# Substitutions in a minibinder against a Dyadobacter lipocalin family protein

The target was a lipocalin family protein from Dyadobacter.

Target sequence: MDYMKDIRKILGIFMFVLFVAGCKNDEIDPRQAILGKWEEFYLGNGEYRPPIVKPLASRQFLPDSILLEYVYATKQTYTRKYWIDTLLNIGTLREDGYLLRFYYTPKFYADTMELQAENSTPIFSVSKWKRIN

Starting binder sequence: MKWIDDLLKDIEEPEVKKAVKKFKKDSKKIDPNDPQQVIELGLKLVKDYVKIMKKGDGKKLNKAFDTIMEYFAKNTDPDIAEYLYLDLNFKLKQ

Folding the sequences together gives this model.
């Protein structure tokens, strides 16, 4: 019986070590993963798919909570504020001093950032952004 | 776009209603599933809205624009609404 208890103890330690190693390898820190340049290649509004050569925007997330967003339709680059708590928050300071905020659930996989827009309606938009250099 | 009729019921300001009615008319000429066409149409509305805001009560007009952008975010895409806010704010500073 003592030998059987020792084996179960060893197996438990071994399984715990494998579990811890596996979990850490699968986790992505969004505050690190978001840094750099991205270009939109998908806007999920039903079956809609934007043309691959005509994105709506490109985004550059800088370490100092600064987002540089180029909008192709306006041909302007906008300096915005962002931060990540449980959600990606993107803010724009309006001229009357009100901070307009947009909220997203971010998901990172391969070279893709997927943003699920958060709002009070069951109709949600998903955008997908490919990392660029 | 059926949501534009609902939006018009929520707009109180006559000059804003007029701009939204023009937007509604122009929306019949575009593919609503093409976000490039939707954002370009929205930018025409922003251009009209800048003129309205420079003549009117800015506080009331900010609230009315927020209403319009909520309809955009719910019925097209929040990213498009974001870009229309960016353009409005940029043009008001010029």
């Amino acid at each position: 019986m003592d030998y059987m208890k020792d084996i179960r103890k060893i197996l438990g330690i071994f399984m715990f070590v494998l579990f811890v190693a596996g979990c850490k390898n699968d986790e992505i820190d969004p505050r690190q993963a978001i840094l750099g340049k991205w270009e939109e290649f998908y806007l999920g509004n039903g079956e809609y798919r934007p043309p691959i050569v005509k994105p709506l925007a490109s985004r550059q997330f800088l370490p100092d909570s600064i987002l540089l967003e180029y909008v192709y339709a306006t041909k302007q680059t906008y300096t915005r504020k962002y931060w990540i708590d449980t959600l990606l928050n993107i803010g724009t300071l309006r001229e009357d001093g009100y901070l307009l905020r947009f909220y997203y659930t971010p998901k990172f996989y391969a070279d893709t950032m997927e943003l699920q827009a958060e709002n009070s309606t069951p109709i949600f938009s998903v955008s997908k952004w490919k990392r660029i250099n | 776009m059926k949501w534009i009729d609902d939006l018009l019921k929520d707009i109180e300001e006559p000059e804003v209603k007029k701009a939204v009615k023009k937007f509604k008319k122009d929306s019949k000429k575009i593919d609503p599933n093409d976000p490039q066409q939707v954002i370009e149409l929205g930018l025409k509305l922003v251009k009209d809205y800048v003129k309205i805001m420079k003549k009117g009560d800015g506080k009331k007009l900010n609230k009315a624009f927020d209403t319009i952008m909520e309809y955009f975010a719910k019925n097209t895409d929040p990213d498009i609404a974001e870009y229309l806010y960016l353009d409005l704010n940029f043009k008001l500073k010029q």

All structures and changes in binding were predicted computationally, and none was measured experimentally.

## Trial 1: Asp87 to Thr

Binder Asp87, in helix 5, rested against target Thr74 and was replaced with Thr. The substitution was predicted to be strongly deleterious. The variant could not be placed reliably on the target, so its contacts offered no explanation.

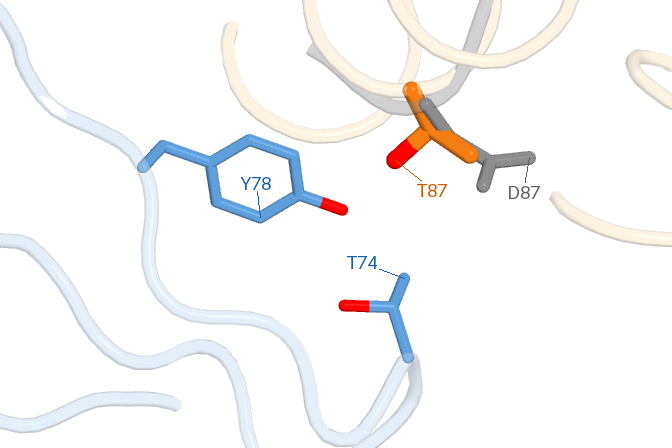
Asp87 to Thr overlaid on the template's pose, with the old side chain in gray, the new one in orange, and target Thr74 and Tyr78 in blue. Throughout, dashed lines are the polar contacts of just the one model drawn; a bond that most other predictions lack is treated as absent in the text.

## Trial 2: Leu43 to Tyr

Tyr replaced binder Leu43, a helix 3 residue that touched target Ala73 and Thr74. The predicted effect was strongly negative. Tyr43 kept only the Ala73 contact, although backbone hydrogen bonds to target Ile123 appeared elsewhere. The ring may have fitted this loop less well than Leu.

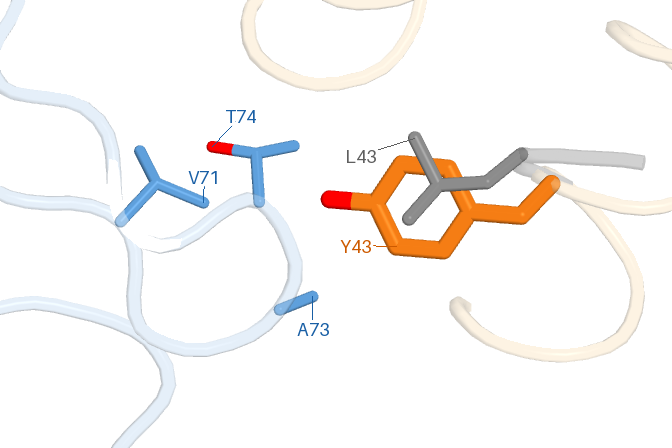
Leu43 to Tyr, with target Val71, Ala73 and Thr74.

## Trial 3: Glu82 to Tyr

Binder Glu82, in helix 5, formed salt bridges with target Arg59 and Arg80, hydrogen-bonded to Tyr104 and touched Phe102, while lying near the like-charged Glu69. Its replacement with Tyr was predicted to be deleterious. The ring lay against target Arg80 and Thr92, which probably did not make up for the lost charge pairing.

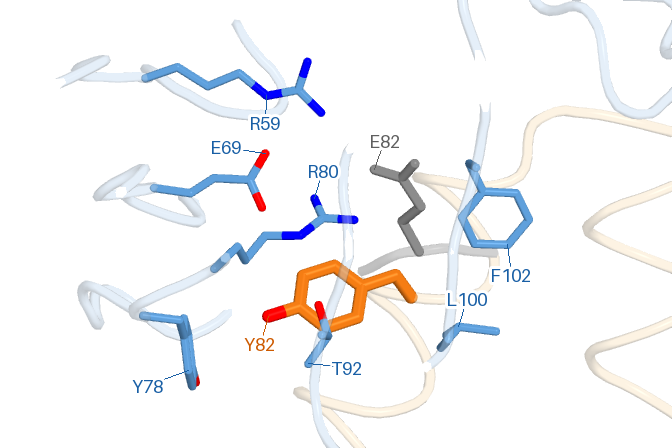
Glu82 to Tyr, with target residues including Arg59, Arg80 and Thr92.

## Trial 4: Leu43 to Thr

Binder Leu43, beside target Ala73 and Thr74, was next changed to Thr. A large negative effect was predicted. The binder shifted, Thr43 met target Phe124 instead, and binder Asp79 lost its hydrogen bond to target Tyr104. Together with the Tyr result, this suggested a preference for a medium-sized aliphatic side chain.

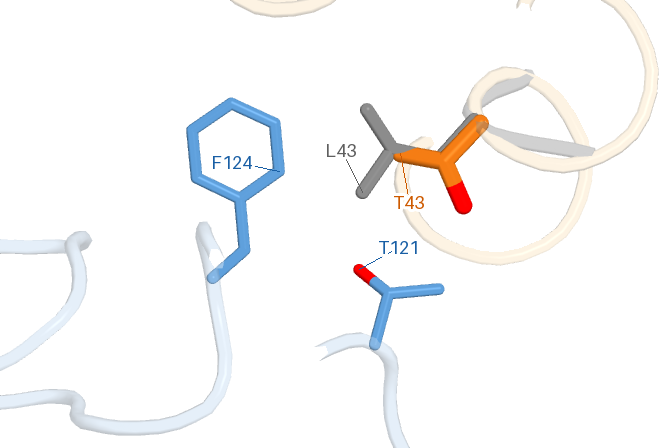
Leu43 to Thr, with the template overlaid on the new pose near target Thr121 and Phe124.

## Trial 5: Gln36 to Asp

Binder Gln36, in helix 3, only grazed target Pro55, Leu56 and Ala73. Asp at this position was predicted to be highly deleterious. It made marginal contact with target Lys54 in a shifted pose, and binder Pro35 came away from target Leu43. A short, charged side chain may have been poorly suited to this largely nonpolar patch.

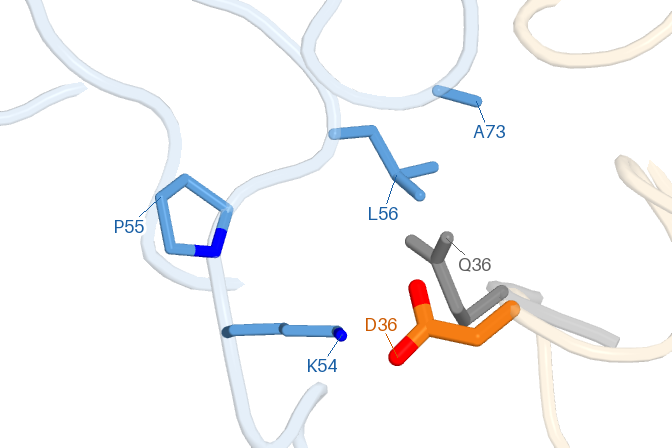
Gln36 to Asp, with target Lys54, Pro55, Leu56 and Ala73.

## Trial 6: Leu86 to Trp

Binder Leu86, in helix 5, sat among target strand residues Tyr78, Arg80 and Thr92 and was changed to Trp. The predicted effect was strongly negative. No reliable binding mode emerged, possibly because the indole was too large for the space that Leu had filled.

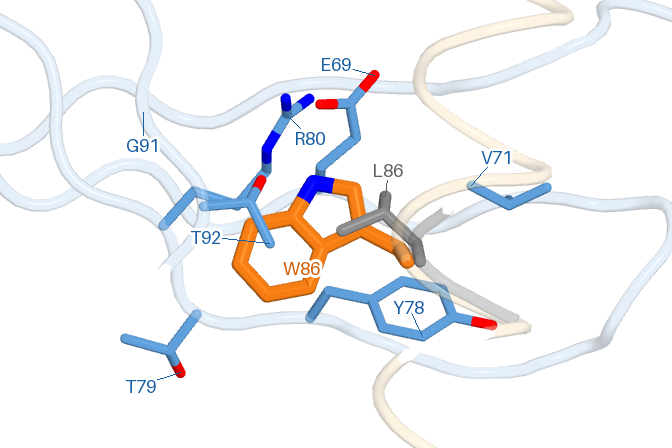
Leu86 to Trp overlaid on the template's pose, with target residues including Tyr78, Arg80 and Thr92.

## Trial 7: Phe90 to His

Binder Phe90, in helix 5, lay against target Gln76 and Tyr78 and was changed to His. The substitution was predicted to be beneficial, and the variant became the template. His90 retained the Gln76 contact, while binder Ala73, Thr76 and Pro78 gained contacts with target Phe102, Phe124 and Tyr104, respectively. A smaller, more polar ring may have suited Gln76 and let the binder settle more closely elsewhere.

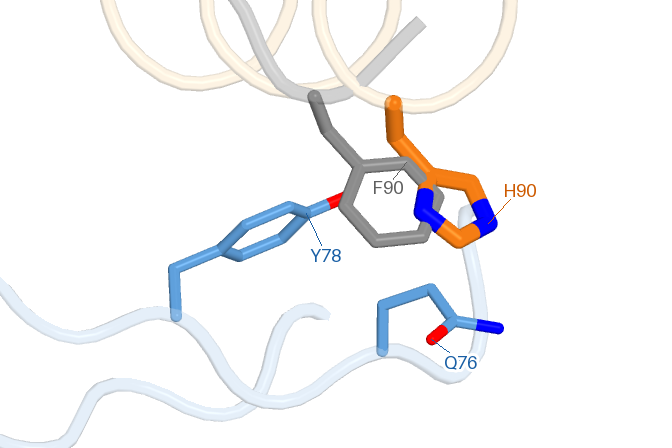
Phe90 to His, with target Gln76 and Tyr78.

## Trial 8: Glu40 to Met

Met replaced binder Glu40, a helix 3 residue with no persistent target contact. This was predicted to be strongly deleterious. The variant had no dependable placement on the target, and the contacts did not reveal why.

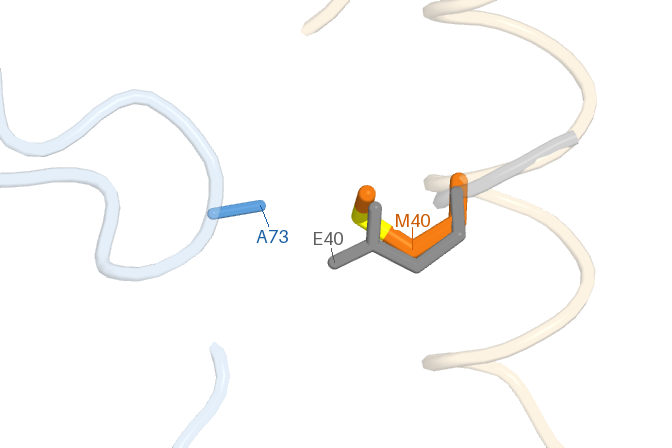
Binder Glu40 to Met, with target Ala73.

## Trial 9: Thr76 to Leu

Binder Thr76, in helix 4, made backbone-to-backbone hydrogen bonds with target Ile123 and Phe124 and leaned on Phe124. Changing it to Leu had a large negative predicted effect. Leu76 held no stable contact, and binder Ala73 parted from target Phe102. The bulkier side chain probably kept the two backbones from pairing.

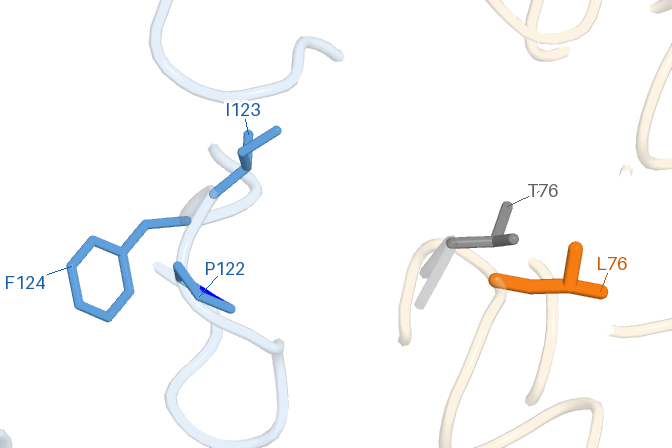
Thr76 to Leu, with target Pro122, Ile123 and Phe124.

## Trial 10: Leu86 to Ile

Binder Leu86, which touched target Tyr78 and Thr92 in this template, was replaced with Ile. The substitution was predicted to be highly deleterious. Ile86 reached only Tyr78, and binder Pro78 lost contact with target Tyr104. As with Trp, the result suggested that the site depended on the shape of Leu as well as its hydrophobicity.

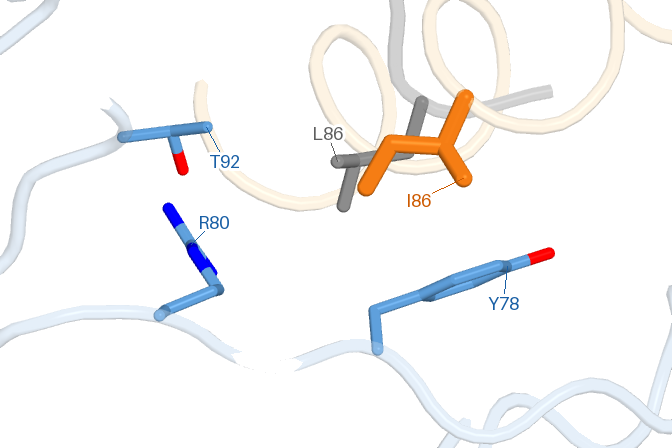
Leu86 to Ile, with target Tyr78, Arg80 and Thr92.

## Trial 11: Tyr83 to Leu

Binder Tyr83, in helix 5, covered target Ala57, Glu69 and Val71 and hydrogen-bonded to Glu69. With Leu in its place, the predicted effect was strongly negative. Only the Val71 contact remained, and binder Ile39, Ala73 and Asp77 also lost packing. Leu presumably lacked both the reach of the ring and a polar group for the acidic neighbor.

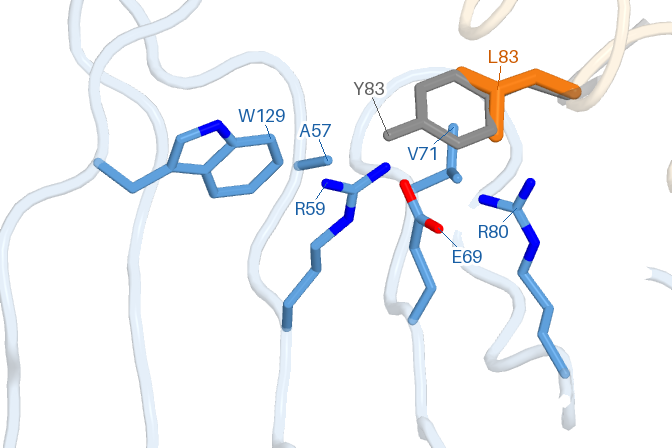
Tyr83 to Leu, with target residues including Ala57, Glu69 and Val71.

## Trial 12: Ala73 to Pro

Binder Ala73, in helix 4, touched target Phe102 and hydrogen-bonded through its backbone to Ser120. Pro here was predicted to be strongly deleterious. The binder adopted a different pose in which Pro73 had no consistent partner. Pro lacks an amide hydrogen and may have distorted the helix.

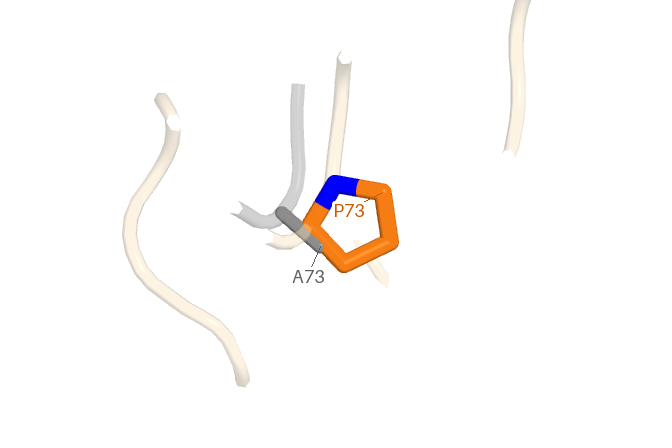
Binder Ala73 to Pro, with the template overlaid on the new pose and no target residue near enough to draw.

## Trial 13: Lys74 to Phe

Binder Lys74, in helix 4, rested on target Ser120 and made a backbone hydrogen bond to it. For its replacement with Phe, a large negative effect was predicted. Phe74 lay against target Pro122 in a shifted pose, and binder Pro35 left target Leu43 and Phe124. Accommodating the ring may have pulled the binder off its other contacts.

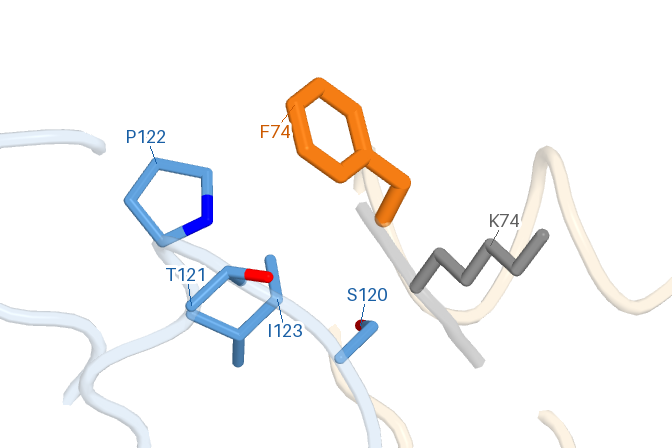
Lys74 to Phe, with target Ser120, Thr121, Pro122 and Ile123.

## Trial 14: Gly58 to Lys

Lys replaced binder Gly58, a helix 4 residue with no persistent target contact. The predicted effect was positive, and Lys58 joined His90 in the template. Lys58 likewise had no regular partner, and binder Tyr85 lost a hydrogen bond to target Arg94, so the contacts did not explain the gain. Lys favors helices more than Gly does and may have steadied helix 4.

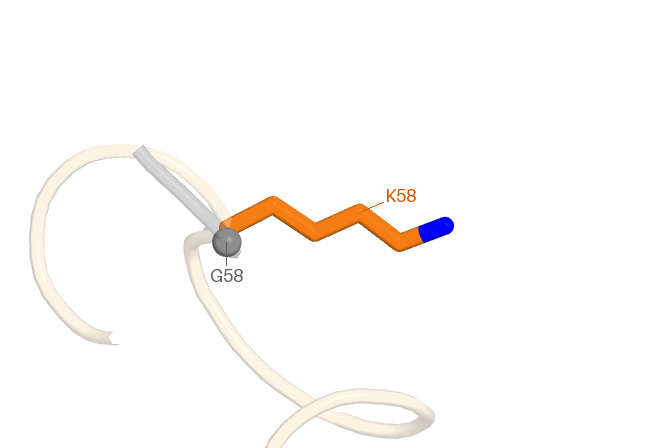
Gly58 to Lys, with no target residue near enough to draw.

## Trial 15: Thr76 to Leu

In the Lys58 template, binder Thr76 still paired with the backbone of target Ile123 and Phe124, and it was changed to Leu. The substitution was again predicted to be strongly deleterious. The binder shifted, Leu76 merely brushed target Asn45, and binder Pro35 and Val38 lost contact with Phe124. This supported the inference that Leu interfered with backbone pairing at the loop.

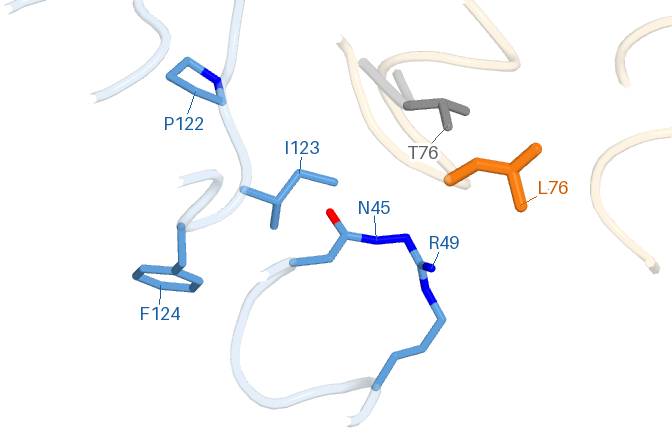
Thr76 to Leu, with target residues including Asn45, Ile123 and Phe124.

## Trial 16: Asp34 to Val, Lys74 to Leu, Glu82 to Gln and Tyr85 to Asp

This trial combined binder Asp34 to Val, Lys74 to Leu, Glu82 to Gln and Tyr85 to Asp. In the template, loop residue Asp34 grazed target Phe124, and Lys74 engaged target Ser120. In helix 5, Glu82 touched target Arg80, hydrogen-bonded to Thr92 and formed a salt bridge with Arg94, on which binder Tyr85 also rested.

The combined predicted effect was strongly negative. In a different pose, Val34 had no stable contact, Leu74 met target Ile52 and Lys54, and Gln82 and Asp85 hydrogen-bonded to target Tyr104 and Thr121, respectively. The outcome could not be assigned to any single substitution.

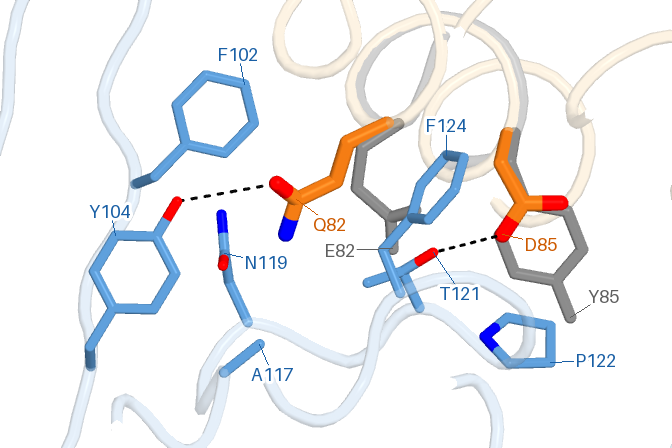
Glu82 to Gln and Tyr85 to Asp, with the template overlaid on the new pose and target residues including Phe102, Tyr104 and Thr121.

## Trial 17: Glu82 to Asp

Binder Glu82, in contact with target Arg80, Thr92 and Arg94, was changed to Asp. This was predicted to be highly deleterious. Asp82 formed a salt bridge with Arg80 and touched target Phe102 but no longer engaged Thr92 or Arg94. Since the charge was preserved, side-chain length probably mattered too.

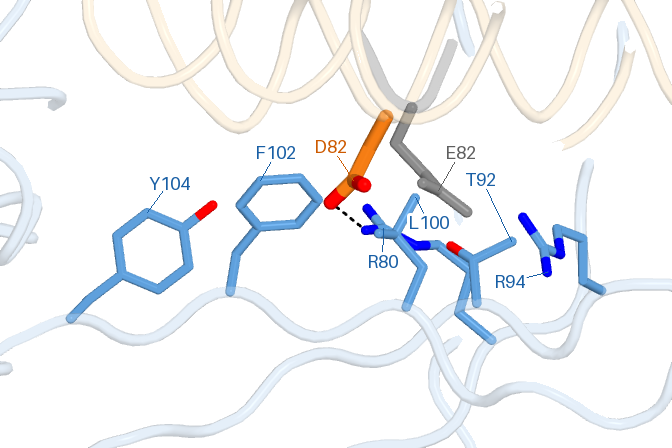
Glu82 to Asp, with target residues including Arg80, Thr92, Arg94 and Phe102.

## Trial 18: Asp79 to Gln

Binder Asp79, in helix 5, formed salt bridges with target Arg59 and Arg80, hydrogen-bonded to Tyr104 and lay near the like-charged Glu69. Its replacement with Gln was predicted to be beneficial and was carried into the template. In a shifted pose, Gln79 hydrogen-bonded to target Glu40 and touched Trp129, while binder Glu82 paired with target Arg59. Removing a negative charge near the target's glutamates may have relieved repulsion.

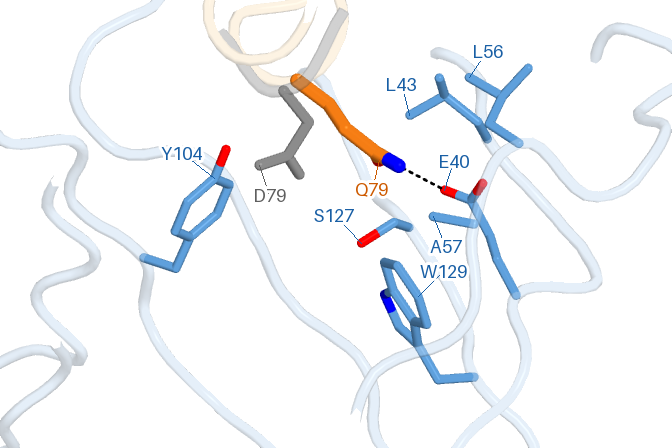
Asp79 to Gln, with target residues including Glu40, Tyr104 and Trp129.

## Trial 19: Asn62 to Tyr, Asp77 to Gly, Gln79 to Arg and Ala81 to Val

This trial combined binder Asn62 to Tyr, Asp77 to Gly, Gln79 to Arg and Ala81 to Val. In the template, Asn62 in helix 4 touched target Arg94 and hydrogen-bonded to Glu95. Binder loop residue Asp77 touched target Leu43 and hydrogen-bonded to Ser125. In helix 5, Gln79 engaged target Glu40 and Trp129, and binder Ala81 grazed target Phe102.

The combined predicted effect was positive, and all four substitutions were retained. Tyr62 lay against target Arg94 and Asp96, Gly77 brushed target Pro122 and Phe124, and Val81 packed against target Phe102. Arg79 formed salt bridges with target Glu40 and Glu69 and touched Leu43 and Trp129, although it also approached the like-charged Arg59 and Arg80. Charge pairing and fuller packing may both have helped, but no substitution was tested alone.

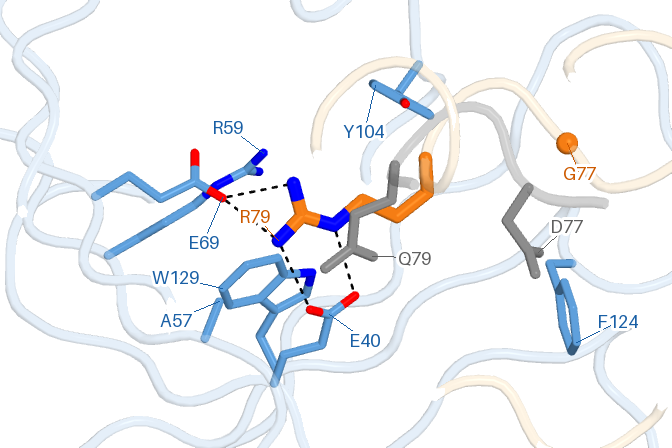
Gln79 to Arg and Asp77 to Gly, with target residues including Glu40, Glu69, Phe124 and Trp129.

## The final design and the target's preferences

The trial 19 variant was the best overall and was predicted to bind far better than the starting design. It carried Gly58 to Lys, Asn62 to Tyr, Asp77 to Gly, Asp79 to Arg, Ala81 to Val and Phe90 to His. Its interface was modelled with confidence and included a salt bridge between binder Lys58 and target Glu95.

Final binder sequence: MKWIDDLLKDIEEPEVKKAVKKFKKDSKKIDPNDPQQVIELGLKLVKDYVKIMKKGDKKKLYKAFDTIMEYFAKNTGPRIVEYLYLDLNHKLKQ

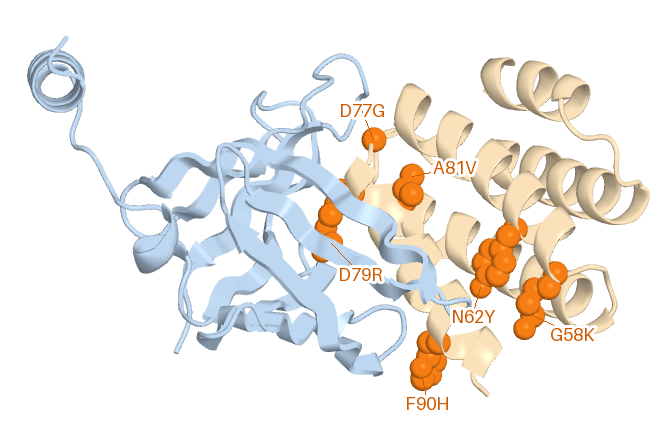
The final complex, with the target in pale blue, the binder in pale orange and the side chains that differ from the start as orange spheres.

The predictions favored an interface carried by binder helix 5 lying across the target's strands. They preferred the long acidic Glu at position 82 for the target's arginines, Tyr at 83 over target Ala57 and Val71, Leu at 86 against target Tyr78, and the polar ring of His at 90 beside target Gln76. At position 79, near target Glu40 and Glu69, Gln was favored over Asp, and Arg was favored in combination with Tyr62, Gly77 and Val81.

Outside helix 5, the predictions favored Lys over Gly at binder position 58, Thr76 paired with the backbone of target Phe124, and keeping Gln36, Glu40 and Leu43 in helix 3. They argued against reshaping binder Leu43 or Leu86, shortening Glu82, removing the Tyr83 ring, exchanging Asp87 for Thr, and placing Pro73, Phe74 or Leu76 where helix 4 met the target's Ser120 to Phe124 segment.